The target is a RES domain-containing protein.

Target sequence: MLLYRVFPHRPAARPGTPGHPSYVHPVQGKGRWDNPQHYLAWYVASDQASAVGEVFAHLATWREEMFEFPHVPGSRRALGVYRLPDDLPYVDLDDAQTLVDRGMRPSQVIERNRPYTQDKALEIYREQRWSGLRWWSFHRPQWRVWCLWDVAPVVEEVQRLDIAHVAVRDAAGALARPVAG

Starting binder sequence: MDFEFFLDLFEDEEALEKFLRELLDSGDPDALLDFYDFVINNSDSSEVAKVERLLQKIERRRRRR

A model of the two together, with the target as the first chain:
């Protein structure tokens, strides 16, 4: 299956260094499902538009400059396309029966209570059956988002992002964000 | 540098601006991009906006030389 992430890309970056599509920052702790003493979390989306929306939703108007890092020559935000096994085992927190079985309410999944959500992720991790979990985007419930651990996603592609990119146009439309020309 | 160091920086905008200026002055693109990656993954939207605003401020001052 293909999953997506918008990330700071430096085409000259080597594997394991900042700006490479396989790089995930080793200092974690504020992410919804983070447990850095136990695993390194990968945050990815089921949809290209969702990956774009997760990064840029805080901007009132979307401009070409939003992809740029003017102080880091040769870098730009890009869309990473990652391949994972179709049979990847995960806990689906966007499933009502799963939430009931785990004693969770939908509001608790998207609430800003990081100690609670991080503790739940650690419970799931410690079952030693799962490569991660899936939930939904705060911005659009139809957008599925993932936290993965102990995986080695294959980098399928890195696509340059600009205002004309279909994923950017789709996300801007879905979030009703004006695009400045 | 560690996670609690960065948390302290976000509590003090003057300290954050000083850190960002020193980081930019270092001329190390790996260090700059690593900090961007850290902020994107470990900050909420208001903290990201603060960092971006401070970088724009520093850039404008550097253009005056």
């Amino acid at each position: 299956m293909l999953l997506y992430r918008v990330f700071p890309h430096r085409p000259a970056a080597r594997p394991g260094t900042p700006g490479h599509p396989s790089y995930v920052h080793p200092v974690q702790g504020k992410g919804r499902w983070d447990n850095p003493q136990h695993y390194l979390a990968w945050y990815v989306a089921s949809d290209q538009a969702s990956a774009v929306g997760e990064v840029f939703a805080h901007l009132a108007t979307w401009r070409e400059e939003m992809f740029e890092f003017p102080h880091v020559p040769g870098s730009r935000r890009a869309l990473g396309v990652y391949r994972l096994p179709d049979d990847l085992p995960y806990v689906d927190l966007d499933d009502a029966q799963t939430l009931v079985d785990r004693g969770m309410r939908p509001s608790q999944v998207i609430e800003r209570n990081r100690p609670y959500t991080q503790d739940k992720a650690l419970e799931i991790y410690r079952e030693q059956r799962w490569s991660g979990l899936r939930w939904w985007s705060f911005h659009r419930p139809q957008w599925r988002v993932w936290c993965l651990w102990d995986v080695a996603p294959v980098v399928e592609e890195v696509q340059r992002l600009d205002i004309a990119h279909v994923a950017v146009r789709d996300a801007a439309g879905a979030l009703a964000r004006p695009v400045a020309g | 540098m560690d996670f609690e160091f960065f948390l302290d920086l976000f509590e003090d905008e003057e300290a954050l601006e000083k850190f960002l200026r020193e980081l930019l002055d270092s001329g190390d693109p790996d260090a700059l991009l690593d900090f961007y990656d850290f902020v994107i993954n470990n900050s909420d939207s208001s903290e990201v906006a603060k960092v971006e605003r401070l970088l724009q401020k520093i850039e404008r001052r550097r253009r005056r030389r």

All structures and binding effects here are computed predictions, not measurements.

## Variant 1

The binder changes F to A at position 38 (helix 3) and S to Y at position 45 (helix 4). The reference, meaning the best design so far, is initially the starting binder, which has no reliable placement on the target. Is the variant predicted to bind more strongly?

Result: Yes, it is predicted stronger and becomes the reference. A38 rests against target H25 and Y45 against target H58. A smaller side chain may let helix 3 approach, but either change could be responsible.

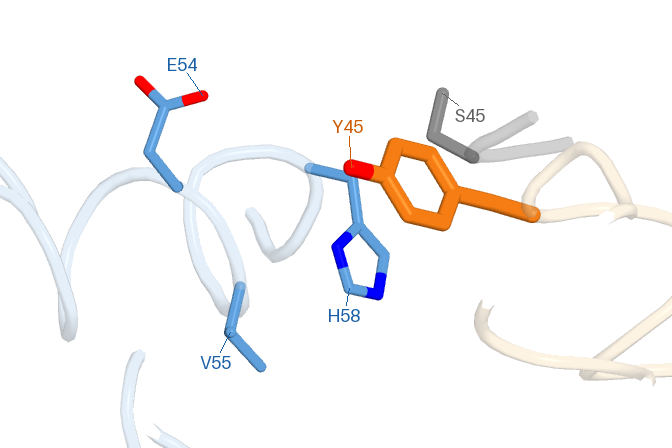
S to Y at position 45 with target E54, V55 and H58 (old side chain gray, new orange, target blue). Each close-up shows one of several predicted models, with close polar atoms joined by dashes; the discussion ignores those that don't recur across predictions.

## Variant 2

Binder A49, in helix 4, makes no lasting target contact. True or false: changing A to T at position 49 is predicted to improve binding.

Result: False, it is predicted to underperform badly, with no dependable binding position. Threonine's branching may disturb the helix, but the contacts offer no explanation.

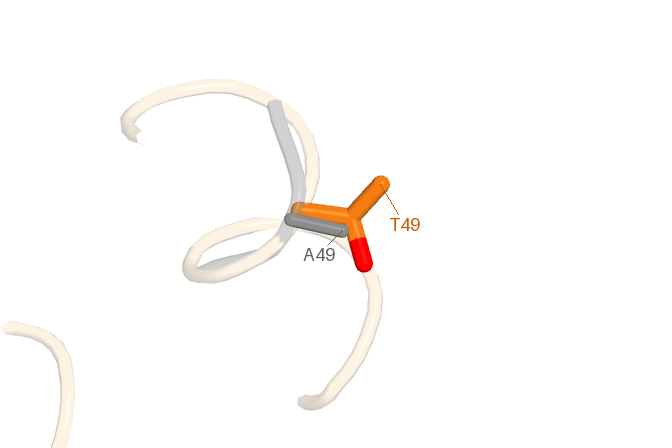
A to T at position 49, overlaid on the reference pose, with no target residue nearby.

## Variant 3

The changes are F to L at position 3, F to D at position 6 and D to M at position 37. In helix 1, F3 touches target Q28, G29 and K30, and F6 touches target V27. In helix 3, D37 meets target P8 and H25. Classify predicted binding as increased, decreased or unchanged.

Result: Sharply decreased in the prediction, with no reliable placement. Losing both rings may loosen packing on the target loop, though D37 could also matter.

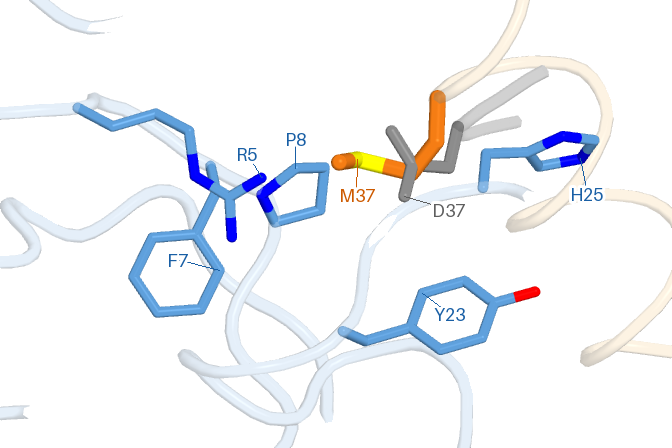
D to M at position 37 with target R5, P8 and H25.

## Variant 4

This variant changes D to H at position 37, Y to G at position 45 and E to D at position 59. D37 touches target P8 and H25, Y45 touches target H58, and E59 (helix 4) hydrogen-bonds to target H71. Is it predicted to be the better binder?

Result: No, predicted far worse, with its placement uncertain. Lost charge at 37 or shorter reach at 59 may contribute, but the effects cannot be separated.

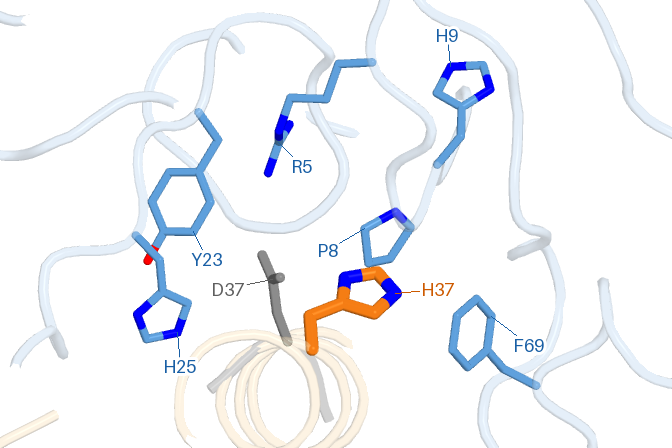
D to H at position 37, overlaid on the reference pose, with target R5, P8 and H25.

## Variant 5

Binder L33, in helix 3, nestles among target P8, R10, F69, V72 and S75. Does L to M at position 33 give a stronger predicted binder?

Result: No, it is predicted much weaker and finds no settled position. In this reference, flexible methionine may anchor the helix less well than branched leucine.

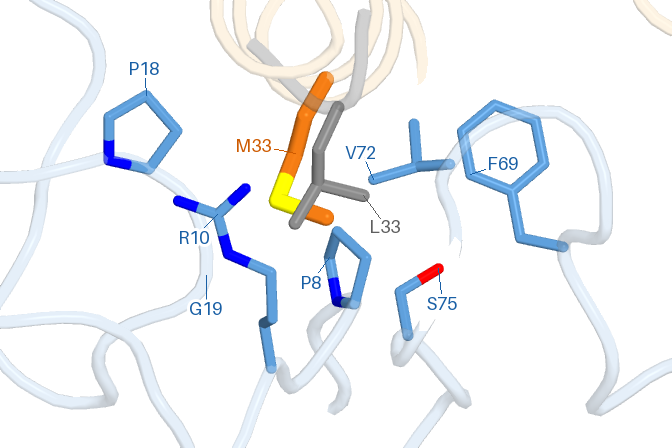
L to M at position 33 with target P8, R10, F69 and V72.

## Variant 6

Binder Y36, in helix 3, lies against target F69 and V72. True or false: with Y to K at position 36, the binder is expected to outperform the reference.

Result: False, it is expected to fall far short, with no reliable placement. Charged lysine probably covers this hydrophobic patch poorly compared with an aromatic ring.

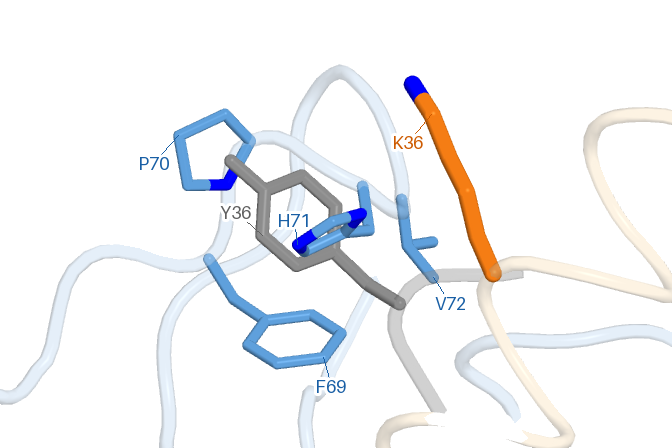
Y to K at position 36 with target F69, P70, H71 and V72.

## Variant 7

Binder S43 sits in a loop without consistent target contact. Is predicted binding increased, decreased or unchanged by S to F at position 43?

Result: Predicted binding is increased, and this becomes the reference. F43 lies against target K30, which loses its salt bridge to binder E47. Covering lysine's hydrocarbon stem with a ring may be worth more than that charge pair.

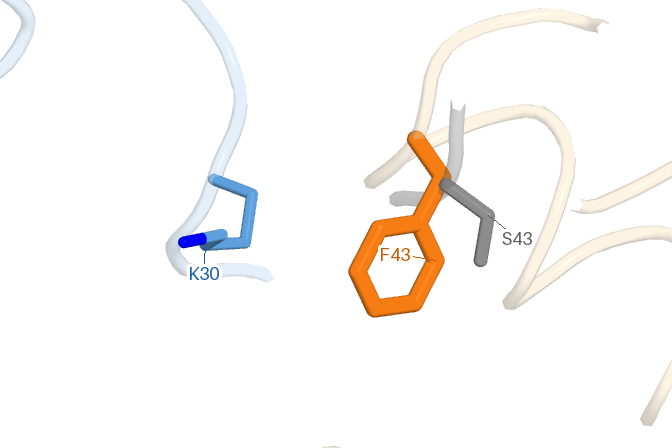
S to F at position 43 with target K30.

## Variant 8

Helix 3 changes Y to L at position 36 and N to L at position 42. Y36 touches target F69 and V72, while N42 hydrogen-bonds to the backbone of target V27, G29 and K30. Is this predicted to be the better binder?

Result: No, predicted far worse, without a dependable binding position. Leucine offers neither an aromatic ring nor side-chain hydrogen bonds, and either loss could be decisive.

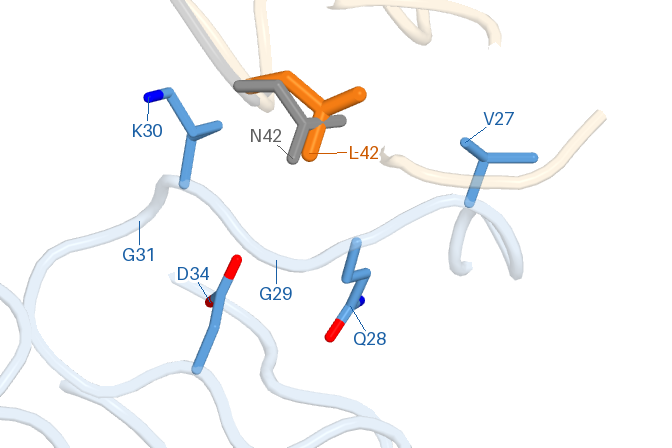
N to L at position 42, overlaid on the reference pose, with target V27 through G31.

## Variant 9

The changes are P to L at position 29 (helix 3) and F to N at position 43. P29 grazes target V72, and F43 covers target K30. Is stronger binding predicted?

Result: No, weaker binding is predicted. L29 meets target V72 and P73, but N43 holds no steady contact, and binder E47 regains its salt bridge to target K30. Losing the ring probably outweighs any gain, consistent with variant 7.

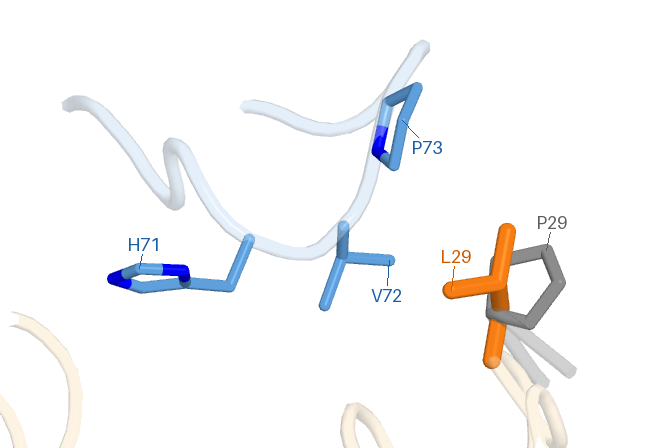
P to L at position 29 with target H71, V72 and P73.

## Variant 10

Helix 3 changes L to I at position 32 and Y to L at position 36. L32 touches target H71 and V72, and Y36 touches target F69 and V72. True or false: this variant is predicted to outperform the reference.

Result: False, it is predicted to do far worse and cannot be reliably placed. Suspicion again falls on losing tyrosine, though isoleucine's different branching may contribute.

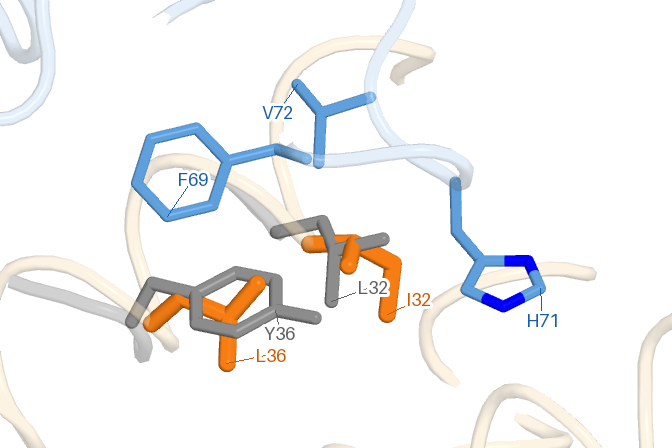
The changes at positions 32 and 36, overlaid on the reference pose, with target F69, H71 and V72.

## Variant 11

This variant changes D to N at position 34, L to I at position 55 and E to M at position 59. D34 (helix 3) touches target P18 and hydrogen-bonds to target Y23 and H25. L55 and E59 (helix 4) touch target H71. Classify predicted binding as increased, decreased or unchanged.

Result: Predicted binding is decreased. N34 keeps the hydrogen bonds and M59 still meets target H71, but I55 only brushes it. Looser packing or the loss of negative charges may be responsible.

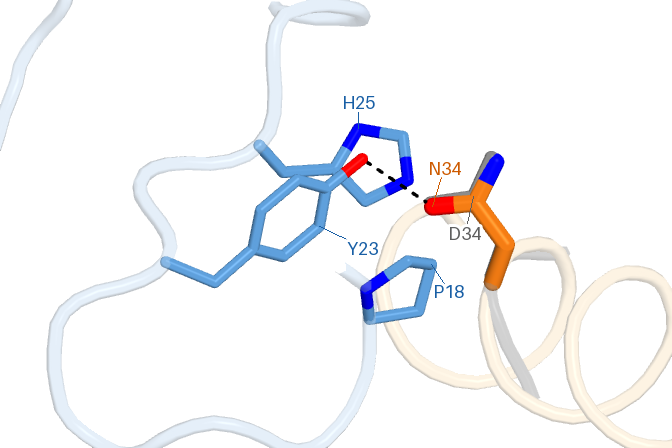
D to N at position 34 with target P18, Y23 and H25.

## Variant 12

Binder E4, in helix 1, has no persistent target contact. Is E to R at position 4 predicted to give the better binder?

Result: No, predicted comparable, so the reference stays. R4 also has no steady partner on the target, which probably explains why reversing the charge matters little.

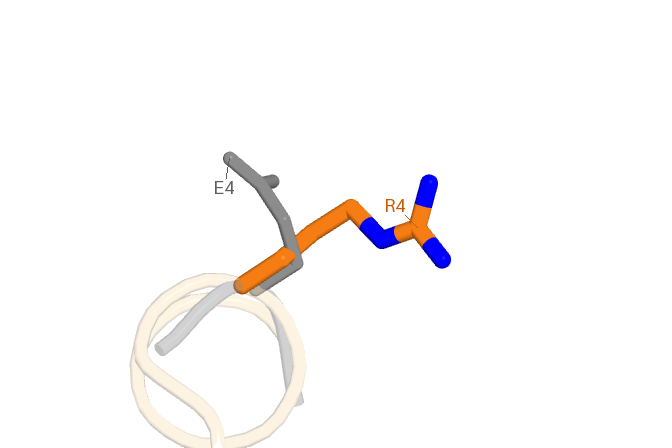
E to R at position 4, with no target residue nearby.

## Variant 13

Binder N41, in helix 3, only skims target H25. Does N to Q at position 41 give a stronger predicted binder?

Result: Yes, it is predicted stronger and becomes the reference. Q41 rests against target Q28, probably because the extra methylene extends its reach while keeping a polar amide.

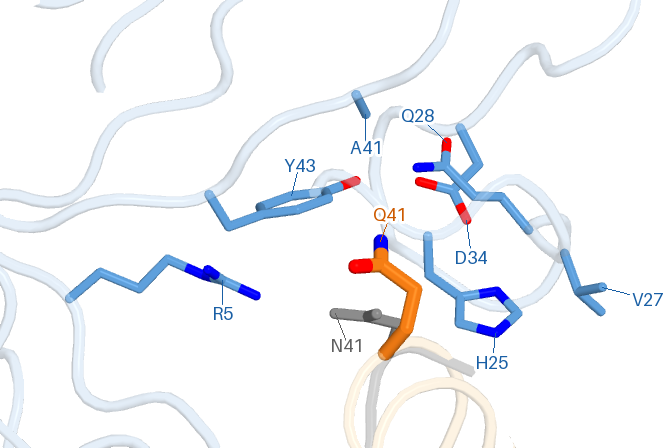
N to Q at position 41 with target H25, V27 and Q28.

## Variant 14

The changes are D to H at position 34, Y to I at position 36 and A to E at position 38. D34 hydrogen-bonds to target Y23 and H25, Y36 covers target F69 and V72, and A38 touches target H25. True or false: this variant is expected to outperform the reference.

Result: False, it is expected to underperform severely, with no settled position. Disrupted hydrogen bonds, the missing tyrosine or crowding at target H25 could each contribute.

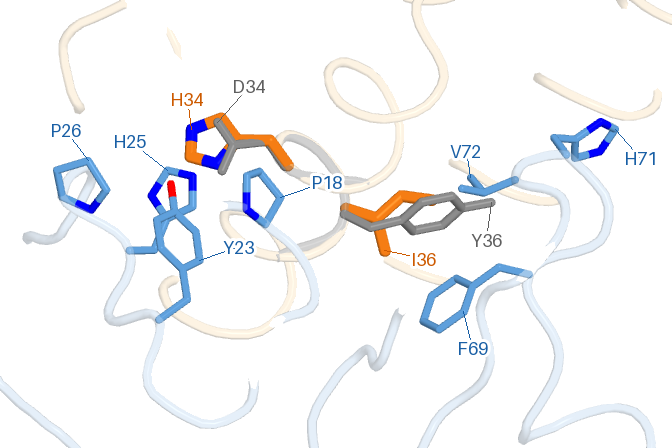
The changes at positions 34 and 36, overlaid on the reference pose, with target Y23, H25, F69 and V72.

## Variant 15

This variant changes D to E at position 30, Y to G at position 45 and Q to T at position 56. D30 (helix 3) forms a salt bridge with target R10, Y45 touches target F56, H58 and L59, and Q56 (helix 4) grazes target H71. Is predicted binding increased, decreased or unchanged?

Result: Predicted binding is increased, and all three changes enter the reference. E30 trades the salt bridge for contact with target P18, and G45 scarcely reaches target H58. T56 hydrogen-bonds to target H71, and binder E52 now meets target P70. Helix 4 may sit better against that loop, though no single change can be credited.

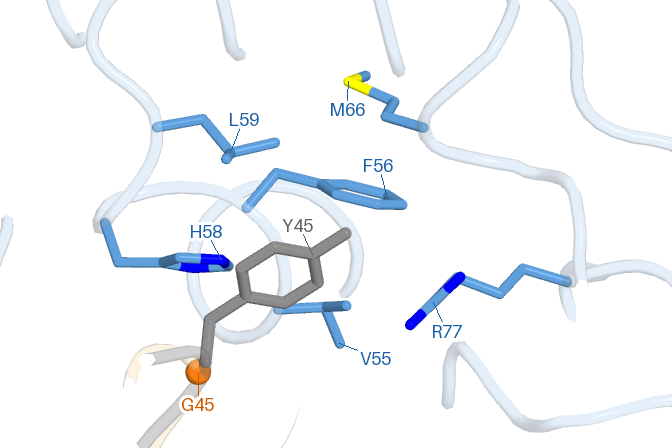
Y to G at position 45 with target F56, H58 and L59.

## Variant 16

In the current reference, L33 still touches target P8, R10, F69, V72 and S75. Is L to M at position 33 predicted to give the better binder here?

Result: No, predicted comparable, so leucine stays. M33 keeps most contacts, exchanging target S75 for P18. Given the large predicted loss in variant 5, the intervening changes may have made the interface more tolerant.

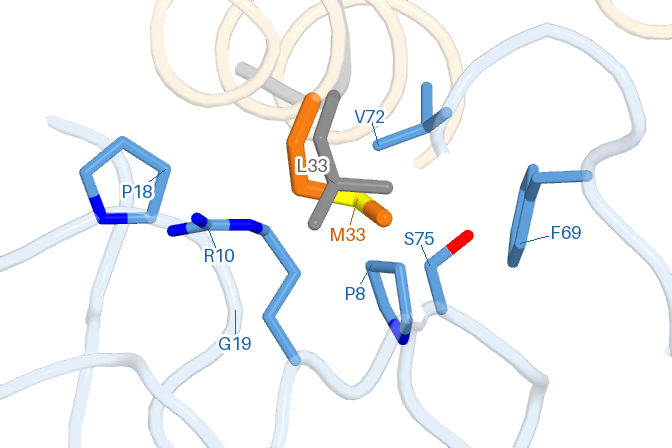
L to M at position 33 with target P8, P18, F69 and V72.

## Variant 17

Binder L55, in helix 4, leans on target H71. Does L to Q at position 55 give a stronger predicted binder?

Result: No, it is predicted much weaker, with no reliable placement. Polar glutamine may pack poorly against the histidine ring or within the binder itself.

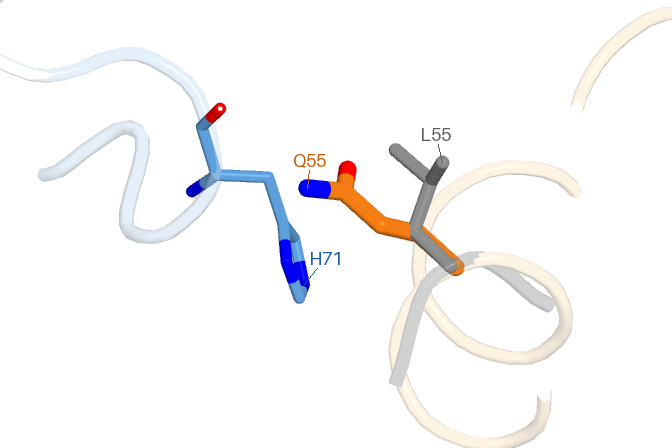
L to Q at position 55, overlaid on the reference pose, with target H71.

## What the predictions favor

Variant 15 is the best overall, predicted to bind far better than the starting binder. It carries E30, A38, Q41, F43, G45 and T56.

Final binder sequence: MDFEFFLDLFEDEEALEKFLRELLDSGDPEALLDFYDAVIQNFDGSEVAKVERLLTKIERRRRRR

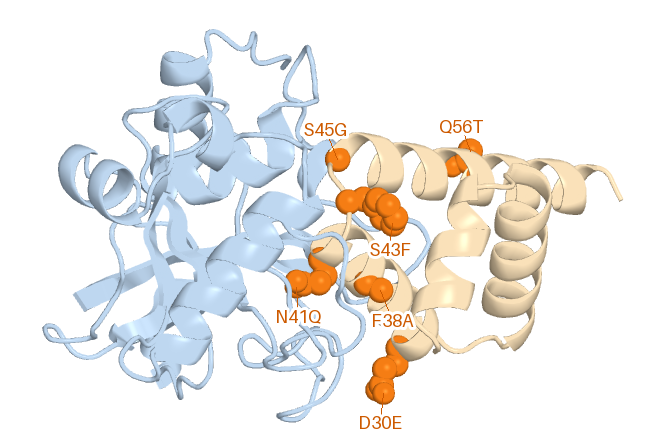
The final complex, with the target pale blue, the binder pale orange and side chains that differ from the start as orange spheres.

The predictions favor an interface built on binder helix 3, with hydrophobic L32 and L33 and aromatic Y36 covering the patch around target F69 and V72. Polar partners complete it: D34 hydrogen-bonds to target Y23 and H25, D37 pairs with target R5, and N42 bonds to the backbone of target V27, G29 and K30. Small A38 fits against target H25. These polar residues and A38 change only in combinations, so their individual value is uncertain.

Single changes support a ring at binder position 43 against target K30, glutamine at 41 against target Q28, and leucine at 55 against target H71. Binder F3 and F6 add packing along target V27 to K30, and T56 adds a hydrogen bond to target H71. A large side chain at binder position 45 appears dispensable.

The predictions disfavor replacing binder Y36, making position 55 polar or putting threonine at 49. Methionine at 33 is at best neutral, depending on the rest of the binder.